# Substitutions in a minibinder against an Erwinia SymE family toxin

The target was a SymE family toxin from a type I toxin-antitoxin system of Erwinia, although the sequence used may represent only one domain of the protein.

Target sequence: MAKYDCKSEPVISKIQRKLKVGYISIRHEDAKTGLTHHYSRSPSLNLKGLWLEACGFATDTPVTVRVMPGCLVITAQPAPPPVTPARELLARSEALPEAALKELRTVMEALLIREGLGKVTV

The site included a strand region from Val11 to Gln16 and another from Cys71 to Thr75. Around these lay the helical residues Trp51 and Cys55, a basic loop spanning Arg17 to Lys20, and a proline-rich stretch around Pro80. The binder was a 70-residue miniprotein with two strands and two helices.

Starting binder sequence: DERRRRYIYIFIFNDGDDVYVYEFFVDEGATYAEIVRRLRKVFGRRIPSELISEIAEYAFELLADLRRRR

Predicted complex (target, then binder):
């Protein structure tokens, strides 16, 4: 029987590394002359070291970066496809045949009980 | 490890003064509630609970996509 062993799961943060965001310079040239017009700066965050390879981020590994306020999440996986919101799926479920609706009810009741939001009466 | 695929996300958090890099380990079968609980255990007072929820939703969506590919 497959099961999840929450007691053996490691602490989420195993390694804490403190960094400072740097910058890169961007050269802007005059379109007519090709001479430098000015430079601007862009933020640059430099992650490096063998620990990247140990975590599955070897050289040339494509990554996806999800950007959130104050947080970045970096994965070696493509972003998941967009999903239909559950509310839309529930609305569409009204058109299901009665047998399928009975199956849906069973699944929904089990989820609600798991989350402490349902009470099954026999 | 025969029943445990573990996925590693690099989590980068800015607390206003410093930028921190964490390795976040997620077992293939982790539930949304388990992910939220683990994030709160590490970051509960340091980041807003709305951000914890957003991170947990994204991590769980990634797991769901990986399970579908099997």
């Amino acid at each position: 029987m497959a099961k999840y062993d929450c007691k053996s799961e490691p602490v989420i943060s195993k390694i804490q590394r403190k960094l400072k965001v740097g910058y890169i310079s961007i050269r802007h040239e005059d379109a007519k002359t090709g001479l430098t017009h000015h430079y601007s700066r862009s933020p640059s965050l430099n992650l490096k070291g063998l620990w990247l390879e140990a975590c599955g981020f070897a050289t040339d590994t494509p990554v996806t970066v999800r950007v959130m306020p104050g947080c970045l999440v970096i994965t070696a996986q493509p972003a998941p496809p967009p999903v239909t919101p559950a509310r839309e799926l529930l609305a569409r479920s009204e058109a299901l045949p009665e047998a399928a609706l009975k199956e849906l009810r069973t699944v929904m009741e089990a989820l609600l009980i798991r989350e402490g939001l349902g009470k099954v009466t026999v | 490890d025969e029943r445990r695929r573990r996925y590693i996300y690099i989590f980068i958090f800015n607390d206003g003064d410093d930028v921190y890099v964490y390795e976040f380990f997620v077992d293939e079968g982790a539930t949304y509630a388990e992910i939220v609980r683990r994030l709160r255990k590490v970051f509960g007072r340091r980041i807003p609970s709305e951000l914890i929820s957003e991170i947990a939703e994204y991590a769980f969506e990634l797991l769901a996509d990986l399970r579908r590919r099997r």

All structures and changes in binding described here were computational predictions, and none was observed in an experiment. Each mutant was made from the incumbent, the best design up to that point, and compared with it. The first incumbent was the starting design, which the model could not place reliably on the target.

## Ile10Arg + Arg46Lys + Tyr58Met

The mutant Ile10Arg + Arg46Lys + Tyr58Met ranked worse than the starting design and was set aside. It put a charge in place of a hydrophobic side chain on the binder's first strand, exchanged basic residues in a loop, and removed an aromatic ring from the second helix. Neither design had a dependable binding mode, so contacts could not explain the difference.

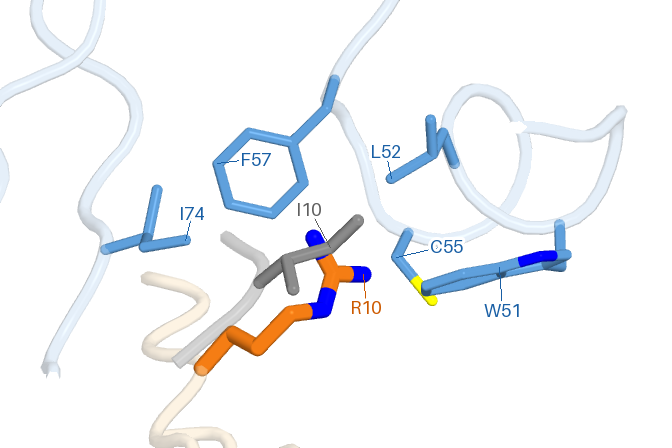
Ile10Arg is shown near target Trp51, Cys55, Phe57 and Ile74, with the old side chain gray, the new one orange and the target's residues blue. Dashes in these pictures mark polar contacts in a single prediction; the text follows the consensus of the predictions, so the two can differ.

## Val21Trp + Arg67Leu + Arg69Val

With Val21Trp + Arg67Leu + Arg69Val, the design became a poorer predicted binder, and the starting sequence stayed in place. The second strand received a bulky indole, while the end of the second helix traded positive charge for hydrophobic surface. The position on the target remained uncertain, leaving no structural account of the decline.

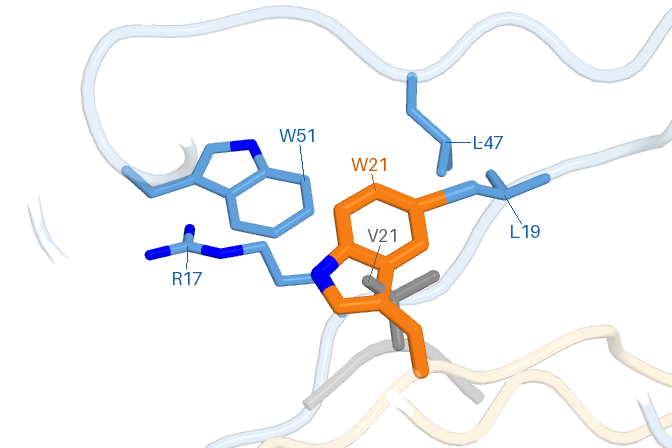
Val21Trp is shown with target Arg17, Leu19, Leu47 and Trp51.

## Phe24Met + Ala30Ser + Arg38Lys

The combination Phe24Met + Ala30Ser + Arg38Lys was far more likely to bind, by the model, and became the incumbent. A well-defined complex now appeared. Met24, on the binder's second strand, lay against target Ile12, and Lys38, on the first helix, rested on target Pro10 and Ile12. Ser30, in a loop, only grazed target Ser8 and Pro10.

Flexible methionine may have fitted around the branched isoleucine more easily than a rigid phenyl ring, and the methylene chain of lysine could add nonpolar cover. The three substitutions arrived together, however, so none could be given the credit.

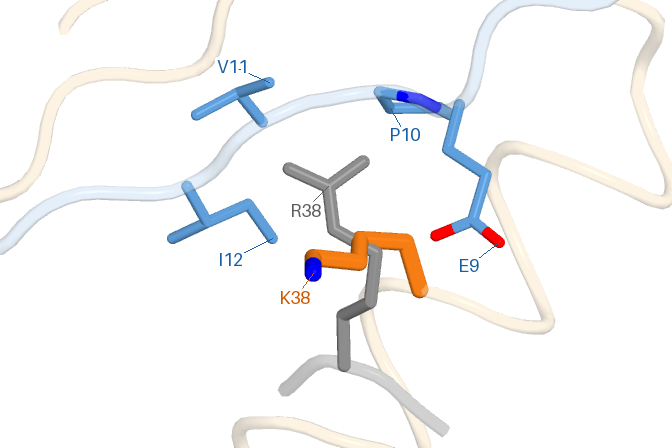
Arg38Lys is shown with target Glu9, Pro10, Val11 and Ile12.

## Glu23Gln + Ala33Arg

Glu23Gln + Ala33Arg ranked about level with the incumbent and was not adopted. On the binder's second strand, Glu23 had formed a main-chain hydrogen bond with target Ser13 and lain against Ser13 and Ile15. Gln23 preserved the strand pairing and the Ile15 contact, and added a hydrogen bond to Ser13.

On the first helix, Ala33 had merely brushed target Arg114, whereas Arg33 formed a salt bridge with target Glu115. Elsewhere, binder Tyr9 lost contact with target Val73. The new polar interactions brought no net gain, perhaps because exposed groups are already well satisfied by water.

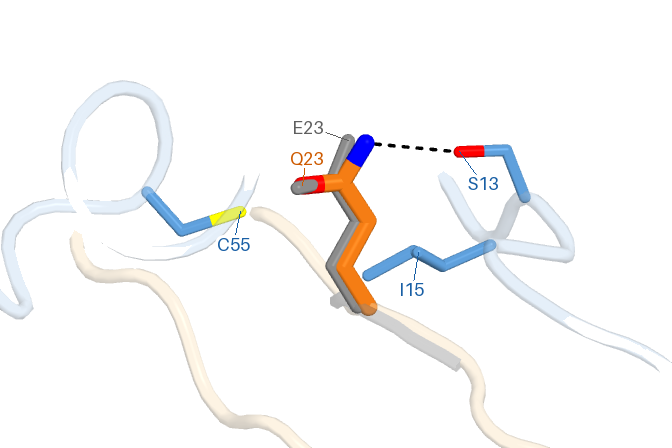
Glu23Gln is shown with target Ser13, Ile15 and Cys55.

## Glu54Val + Glu61Lys

The pair Glu54Val + Glu61Lys gave a far poorer predicted binder and was discarded. Both positions lay on the binder's second helix. Glu54 had formed a salt bridge with target Arg66 and leaned on Met68, while Glu61 had lain against target Pro80 and Val83.

The mutant no longer docked in a reliable way. Valine could not replace the ion pair and is a poor helix former, and lysine reversed a charge on the same helical face. Either substitution might have been responsible.

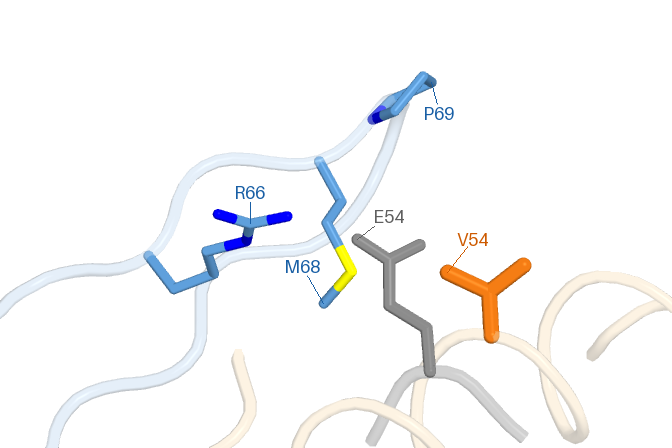
Glu54Val is shown with target Arg66, Met68 and Pro69.

## Ala33Asn

Ala33Asn left the predicted likelihood of binding essentially unchanged, and the incumbent stood. The faint contact of binder Ala33 with target Arg114 gave way to no persistent contact at all. Together with the earlier arginine variant, this suggested that position 33 was peripheral to recognition.

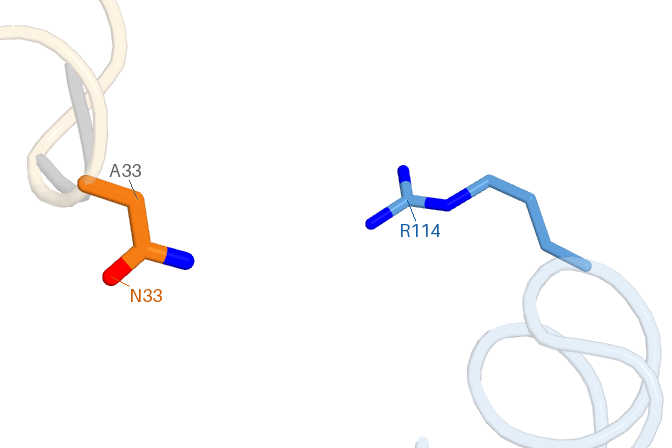
Ala33Asn is shown with target Arg114.

## Phe11Asp + Asp65Trp + Leu66Ser

Carrying Phe11Asp + Asp65Trp + Leu66Ser, the next mutant ranked far worse and was rejected. Phe11, on the binder's first strand, had covered target Cys71 and Val73. On the second helix, Asp65 had met target Pro80 and Pro81, and Leu66 had met Gln77.

The model could no longer settle on a complex. A carboxylate is costly to bury against nonpolar side chains, which made Asp11 a plausible cause, but the large changes in size at positions 65 and 66 could also have contributed.

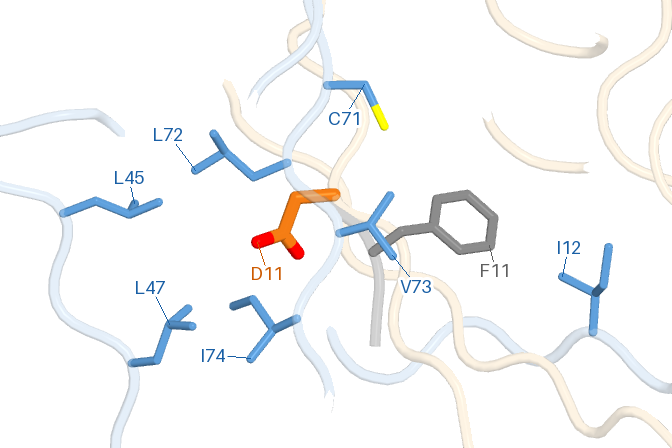
Phe11Asp is shown near target Cys71, Leu72, Val73 and Ile74, with the mutant laid onto the earlier design's pose.

## Tyr9His + Tyr22Asp + Glu54Lys

By the model, Tyr9His + Tyr22Asp + Glu54Lys was less likely to bind, so it was not kept. Binder His9 retained the tyrosine's contacts with target Val73 and Thr75 and added a hydrogen bond to Thr75. Tyr22 had stretched across target Ile12, Ser13 and Lys14, but the short Asp22 only skimmed Gln16. Lys54 lost the salt bridge to target Arg66 and scarcely reached Met68.

The binder also shifted. Its Tyr7 gained contacts with target Thr75 and Pro78, and its Ile8 with Phe57. Meanwhile binder Tyr20 left target Lys14 and Arg17, and binder Val21 lost its main-chain bond to Ile15. The gains along the first strand apparently did not repay the losses elsewhere.

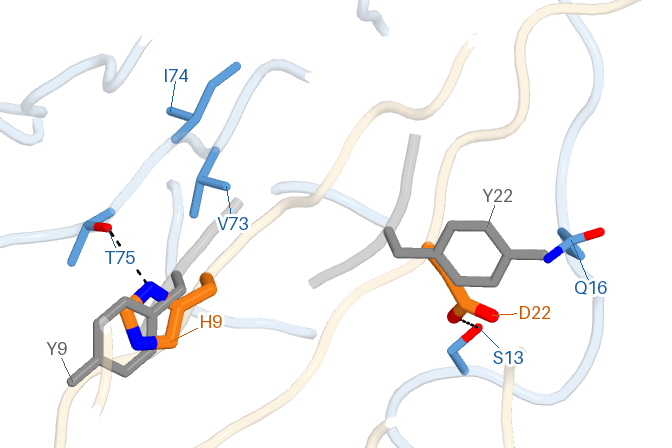
Tyr9His and Tyr22Asp are shown with target Ser13, Gln16, Val73 and Thr75, with the old binder laid onto the new pose.

## Glu23Phe + Glu61Ile

Glu23Phe + Glu61Ile ranked far below the incumbent and went no further. Binder Glu23 had paired with target Ser13 beside Ile15, and Glu61 had adjoined target Pro80 and Val83. Although these neighbors were largely nonpolar, the hydrophobic replacements left no trustworthy complex. Shape may have mattered, since a ring and a β-branched side chain occupy space differently from slender glutamate, but the two effects could not be separated.

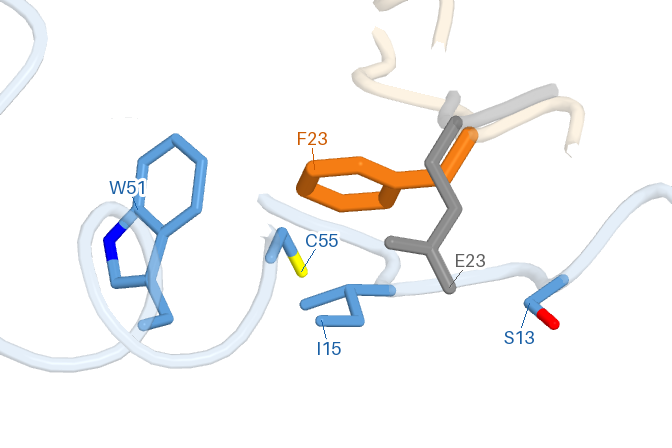
Glu23Phe is shown with target Ser13, Ile15, Trp51 and Cys55.

## Tyr22Phe + Asp65Glu

The substitutions Tyr22Phe + Asp65Glu made a far poorer predicted binder, and neither was retained. Both were conservative. One removed a hydroxyl from the binder ring that spanned target Ile12 to Lys14, and the other lengthened the acid beside target Pro80 and Pro81 by a methylene. The defined binding mode nevertheless disappeared, and the earlier contacts did not explain so large an effect.

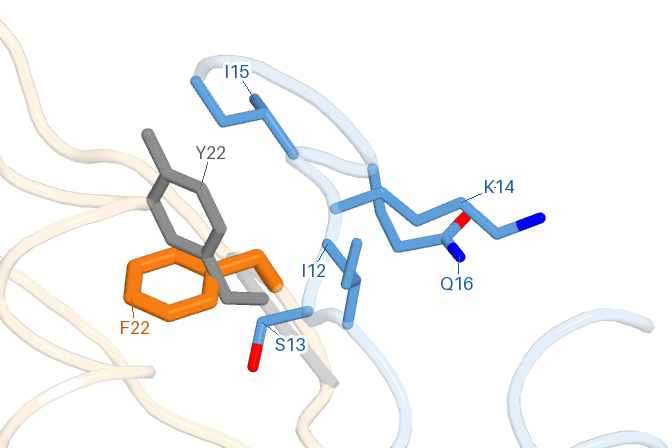
Tyr22Phe is shown with target Ile12, Ser13, Lys14, Ile15 and Gln16.

## Met24Arg

Met24Arg alone made the design far less likely to bind, by the model, and methionine was kept. Binder Met24 had rested on target Ile12, whereas with arginine no reliable placement was found. The likely reason was the cost of bringing a strongly hydrated guanidinium group into a nonpolar contact. Hydrophobicity alone was probably not the whole requirement, since the poorly placed starting design had phenylalanine here.

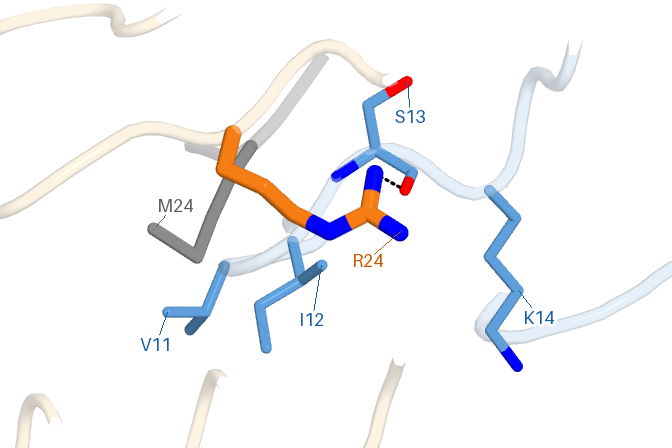
Met24Arg is shown with target Val11, Ile12, Ser13 and Lys14.

## Tyr20Glu

Tyr20Glu ranked better and took over as the incumbent. On the binder's second strand, Tyr20 had lain against target Lys14, Arg17 and Lys18, all basic residues. Glu20 exchanged this packing for a salt bridge with Lys14. Because the substitution stood alone, the gain belonged to it, and the simplest inference was that a negative charge complemented this positive patch better than an aromatic ring did.

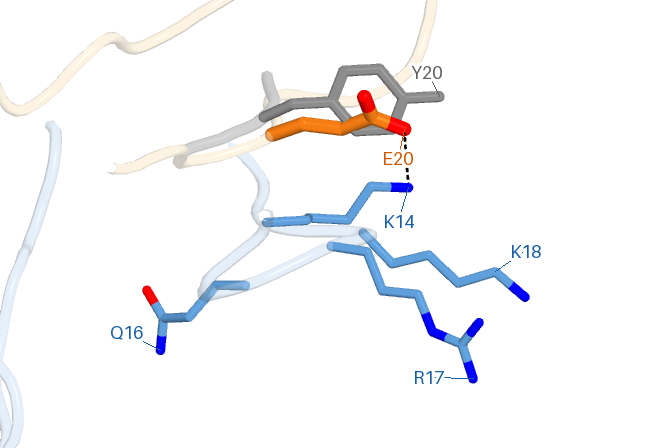
Tyr20Glu is shown with target Lys14, Gln16, Arg17 and Lys18.

## Arg4His

A poorer predicted binder resulted from Arg4His, which was dropped. Neither residue, in the binder's N-terminal loop, made lasting contact with the target. Farther away, binder Tyr58, Glu61 and Leu62 all lost contact with target Pro80. That loss may have accounted for the decline, although how position 4 influenced the second helix was unclear.

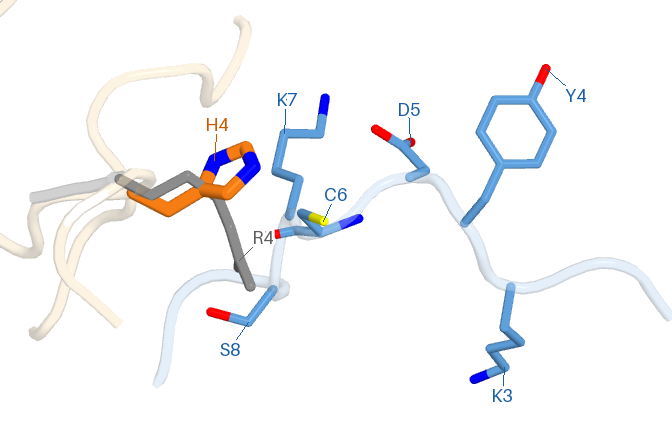
Arg4His is shown with the target segment from Lys3 to Ser8.

## Asp27Ser

The Asp27Ser mutant ranked worse, leaving the incumbent unchanged. Asp27, on the binder's second strand, had only lightly touched target Lys7 and Ser8. Ser27 formed a hydrogen bond to the main chain of Lys7, and binder Ser30 gained one to the main chain of Ser8. These additions did not explain the result. Possibly the lost negative charge near Lys7 had been worth more than hydrogen bonds to a loop.

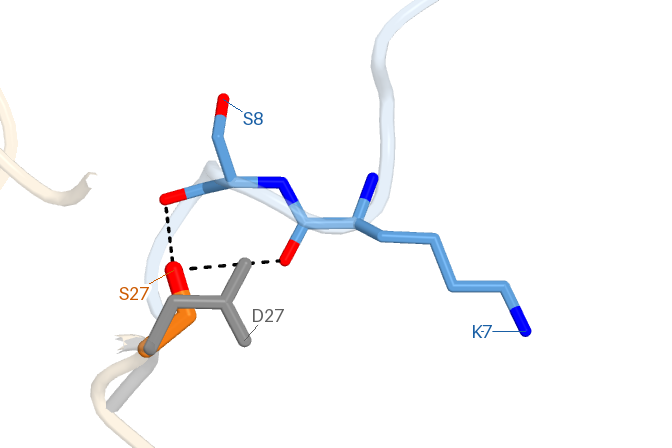
Asp27Ser is shown with target Lys7 and Ser8.

## Val19Ala

With Val19Ala, binding became far less likely, by the model, and valine stayed. At position 19 of the binder's second strand, both residues formed a main-chain hydrogen bond with target Leu19 and made packing contact with it. The contacts therefore did not reveal the cause. Alanine buries less surface and favors a strand less than β-branched valine does, so it may have supported the same pairing less well.

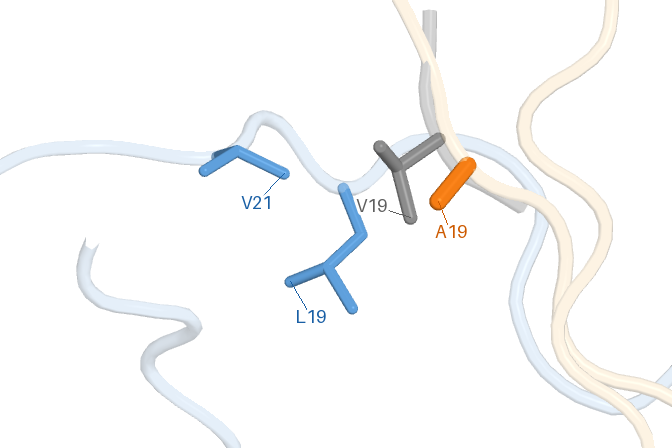
Val19Ala is shown with target Leu19 and Val21.

## Phe11Leu + Phe25Ser

Phe11Leu + Phe25Ser was a better predicted binder and became the new incumbent. In the preceding design, binder Phe11 had sat only loosely against target Cys71, Leu72 and Val73, whereas Leu11 made firm contact with Val73. On the second strand, Ser25 preserved the main-chain hydrogen bond that Phe25 had formed with target Val11. Binder Asp17 also gained a hydrogen bond, involving the backbone, with target Lys20.

Leucine may have fitted more closely while keeping the nonpolar character that aspartate had lacked, and position 25 seemed to need no ring for strand pairing. The share of each substitution remained unknown.

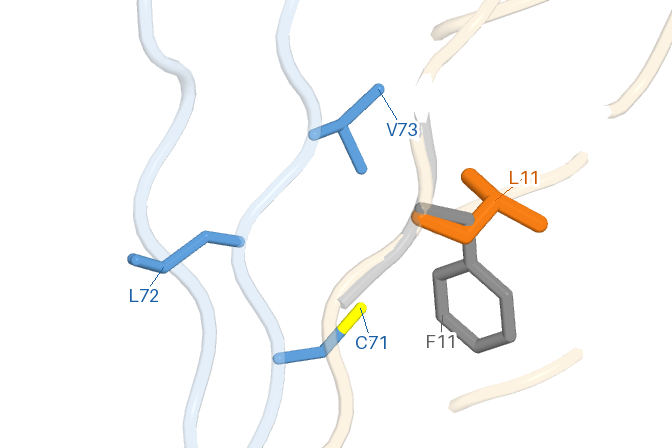
Phe11Leu is shown with target Cys71, Leu72 and Val73.

## Glu23Lys + Val42Ile

Glu23Lys + Val42Ile ranked far worse and was not carried forward. Binder Glu23 had paired with target Ser13 and lain against Ile15 and Cys55, while Val42, on the first helix, had touched target Ile12. The mutant lacked any dependable binding mode. Glutamine had been tolerated at position 23, so negative charge there did not appear essential. A positive charge may have been unsuitable, or the larger Ile42 may have crowded Ile12.

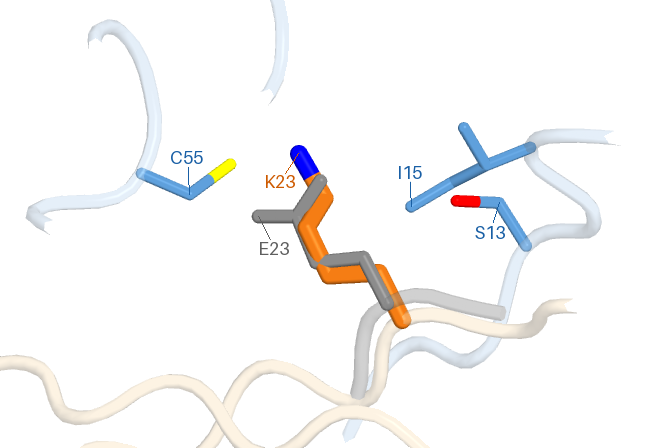
Glu23Lys is shown with target Ser13, Ile15 and Cys55.

## The final design

The best design overall carried Phe11Leu + Tyr20Glu + Phe24Met + Phe25Ser + Ala30Ser + Arg38Lys. It ranked far better than the starting design, and its interface was modelled with confidence.

Final binder sequence: DERRRRYIYILIFNDGDDVEVYEMSVDEGSTYAEIVRKLRKVFGRRIPSELISEIAEYAFELLADLRRRR

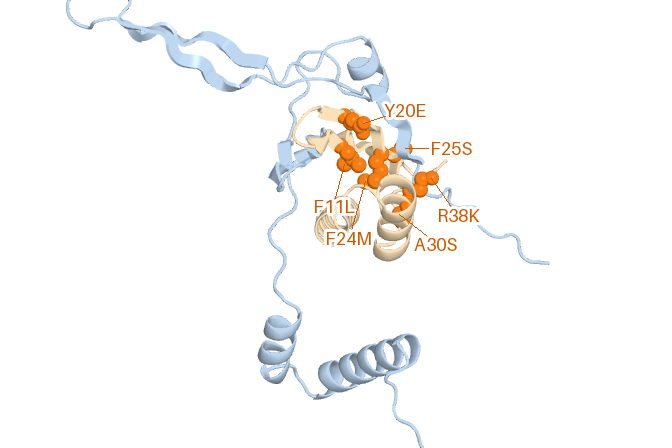
The whole final complex is shown with the target pale blue, the binder pale orange and the side chains that differ from the start as orange spheres.

## What the predictions favored for this target

The predictions favored a binder that paired with target strands on both sides. On its first strand, Ile10, Ile12 and Asn14 formed main-chain bonds with target Ile74, Leu72 and Gly70. On its second, Val19, Val21, Glu23 and Ser25 paired along the target from Leu19 back to Val11.

Nonpolar side chains of suitable size supported this framework. The favored binder had valine at 19 against target Leu19, leucine at 11 against Val73, and methionine at 24 against Ile12. Binder Tyr22, Lys38, Leu39, Val42 and Phe43 also enclosed target Ile12. On the second helix, Leu51, Ile55, Tyr58 and Leu62 covered the surface from target Met68 to Pro80, although their individual importance was not established.

Acidic residues were favored near the target's basic groups, with binder Glu54 facing Arg66, Asp27 near Lys7, and Glu20 at the patch around Lys14 and Arg17. In the final model Glu20 lay against Arg17 without its earlier salt bridge to Lys14, so charge complementarity may have mattered more than a particular ion pair.

The clearest things to avoid were arginine at binder position 24 and alanine at 19, followed by histidine at 4 and serine at 27. The predictions also argued for retaining Tyr22, Glu54, Glu61 and Asp65, and glutamate or glutamine at 23, though that evidence came from combined substitutions. Extra polar contacts at the margins did not by themselves make a better predicted binder.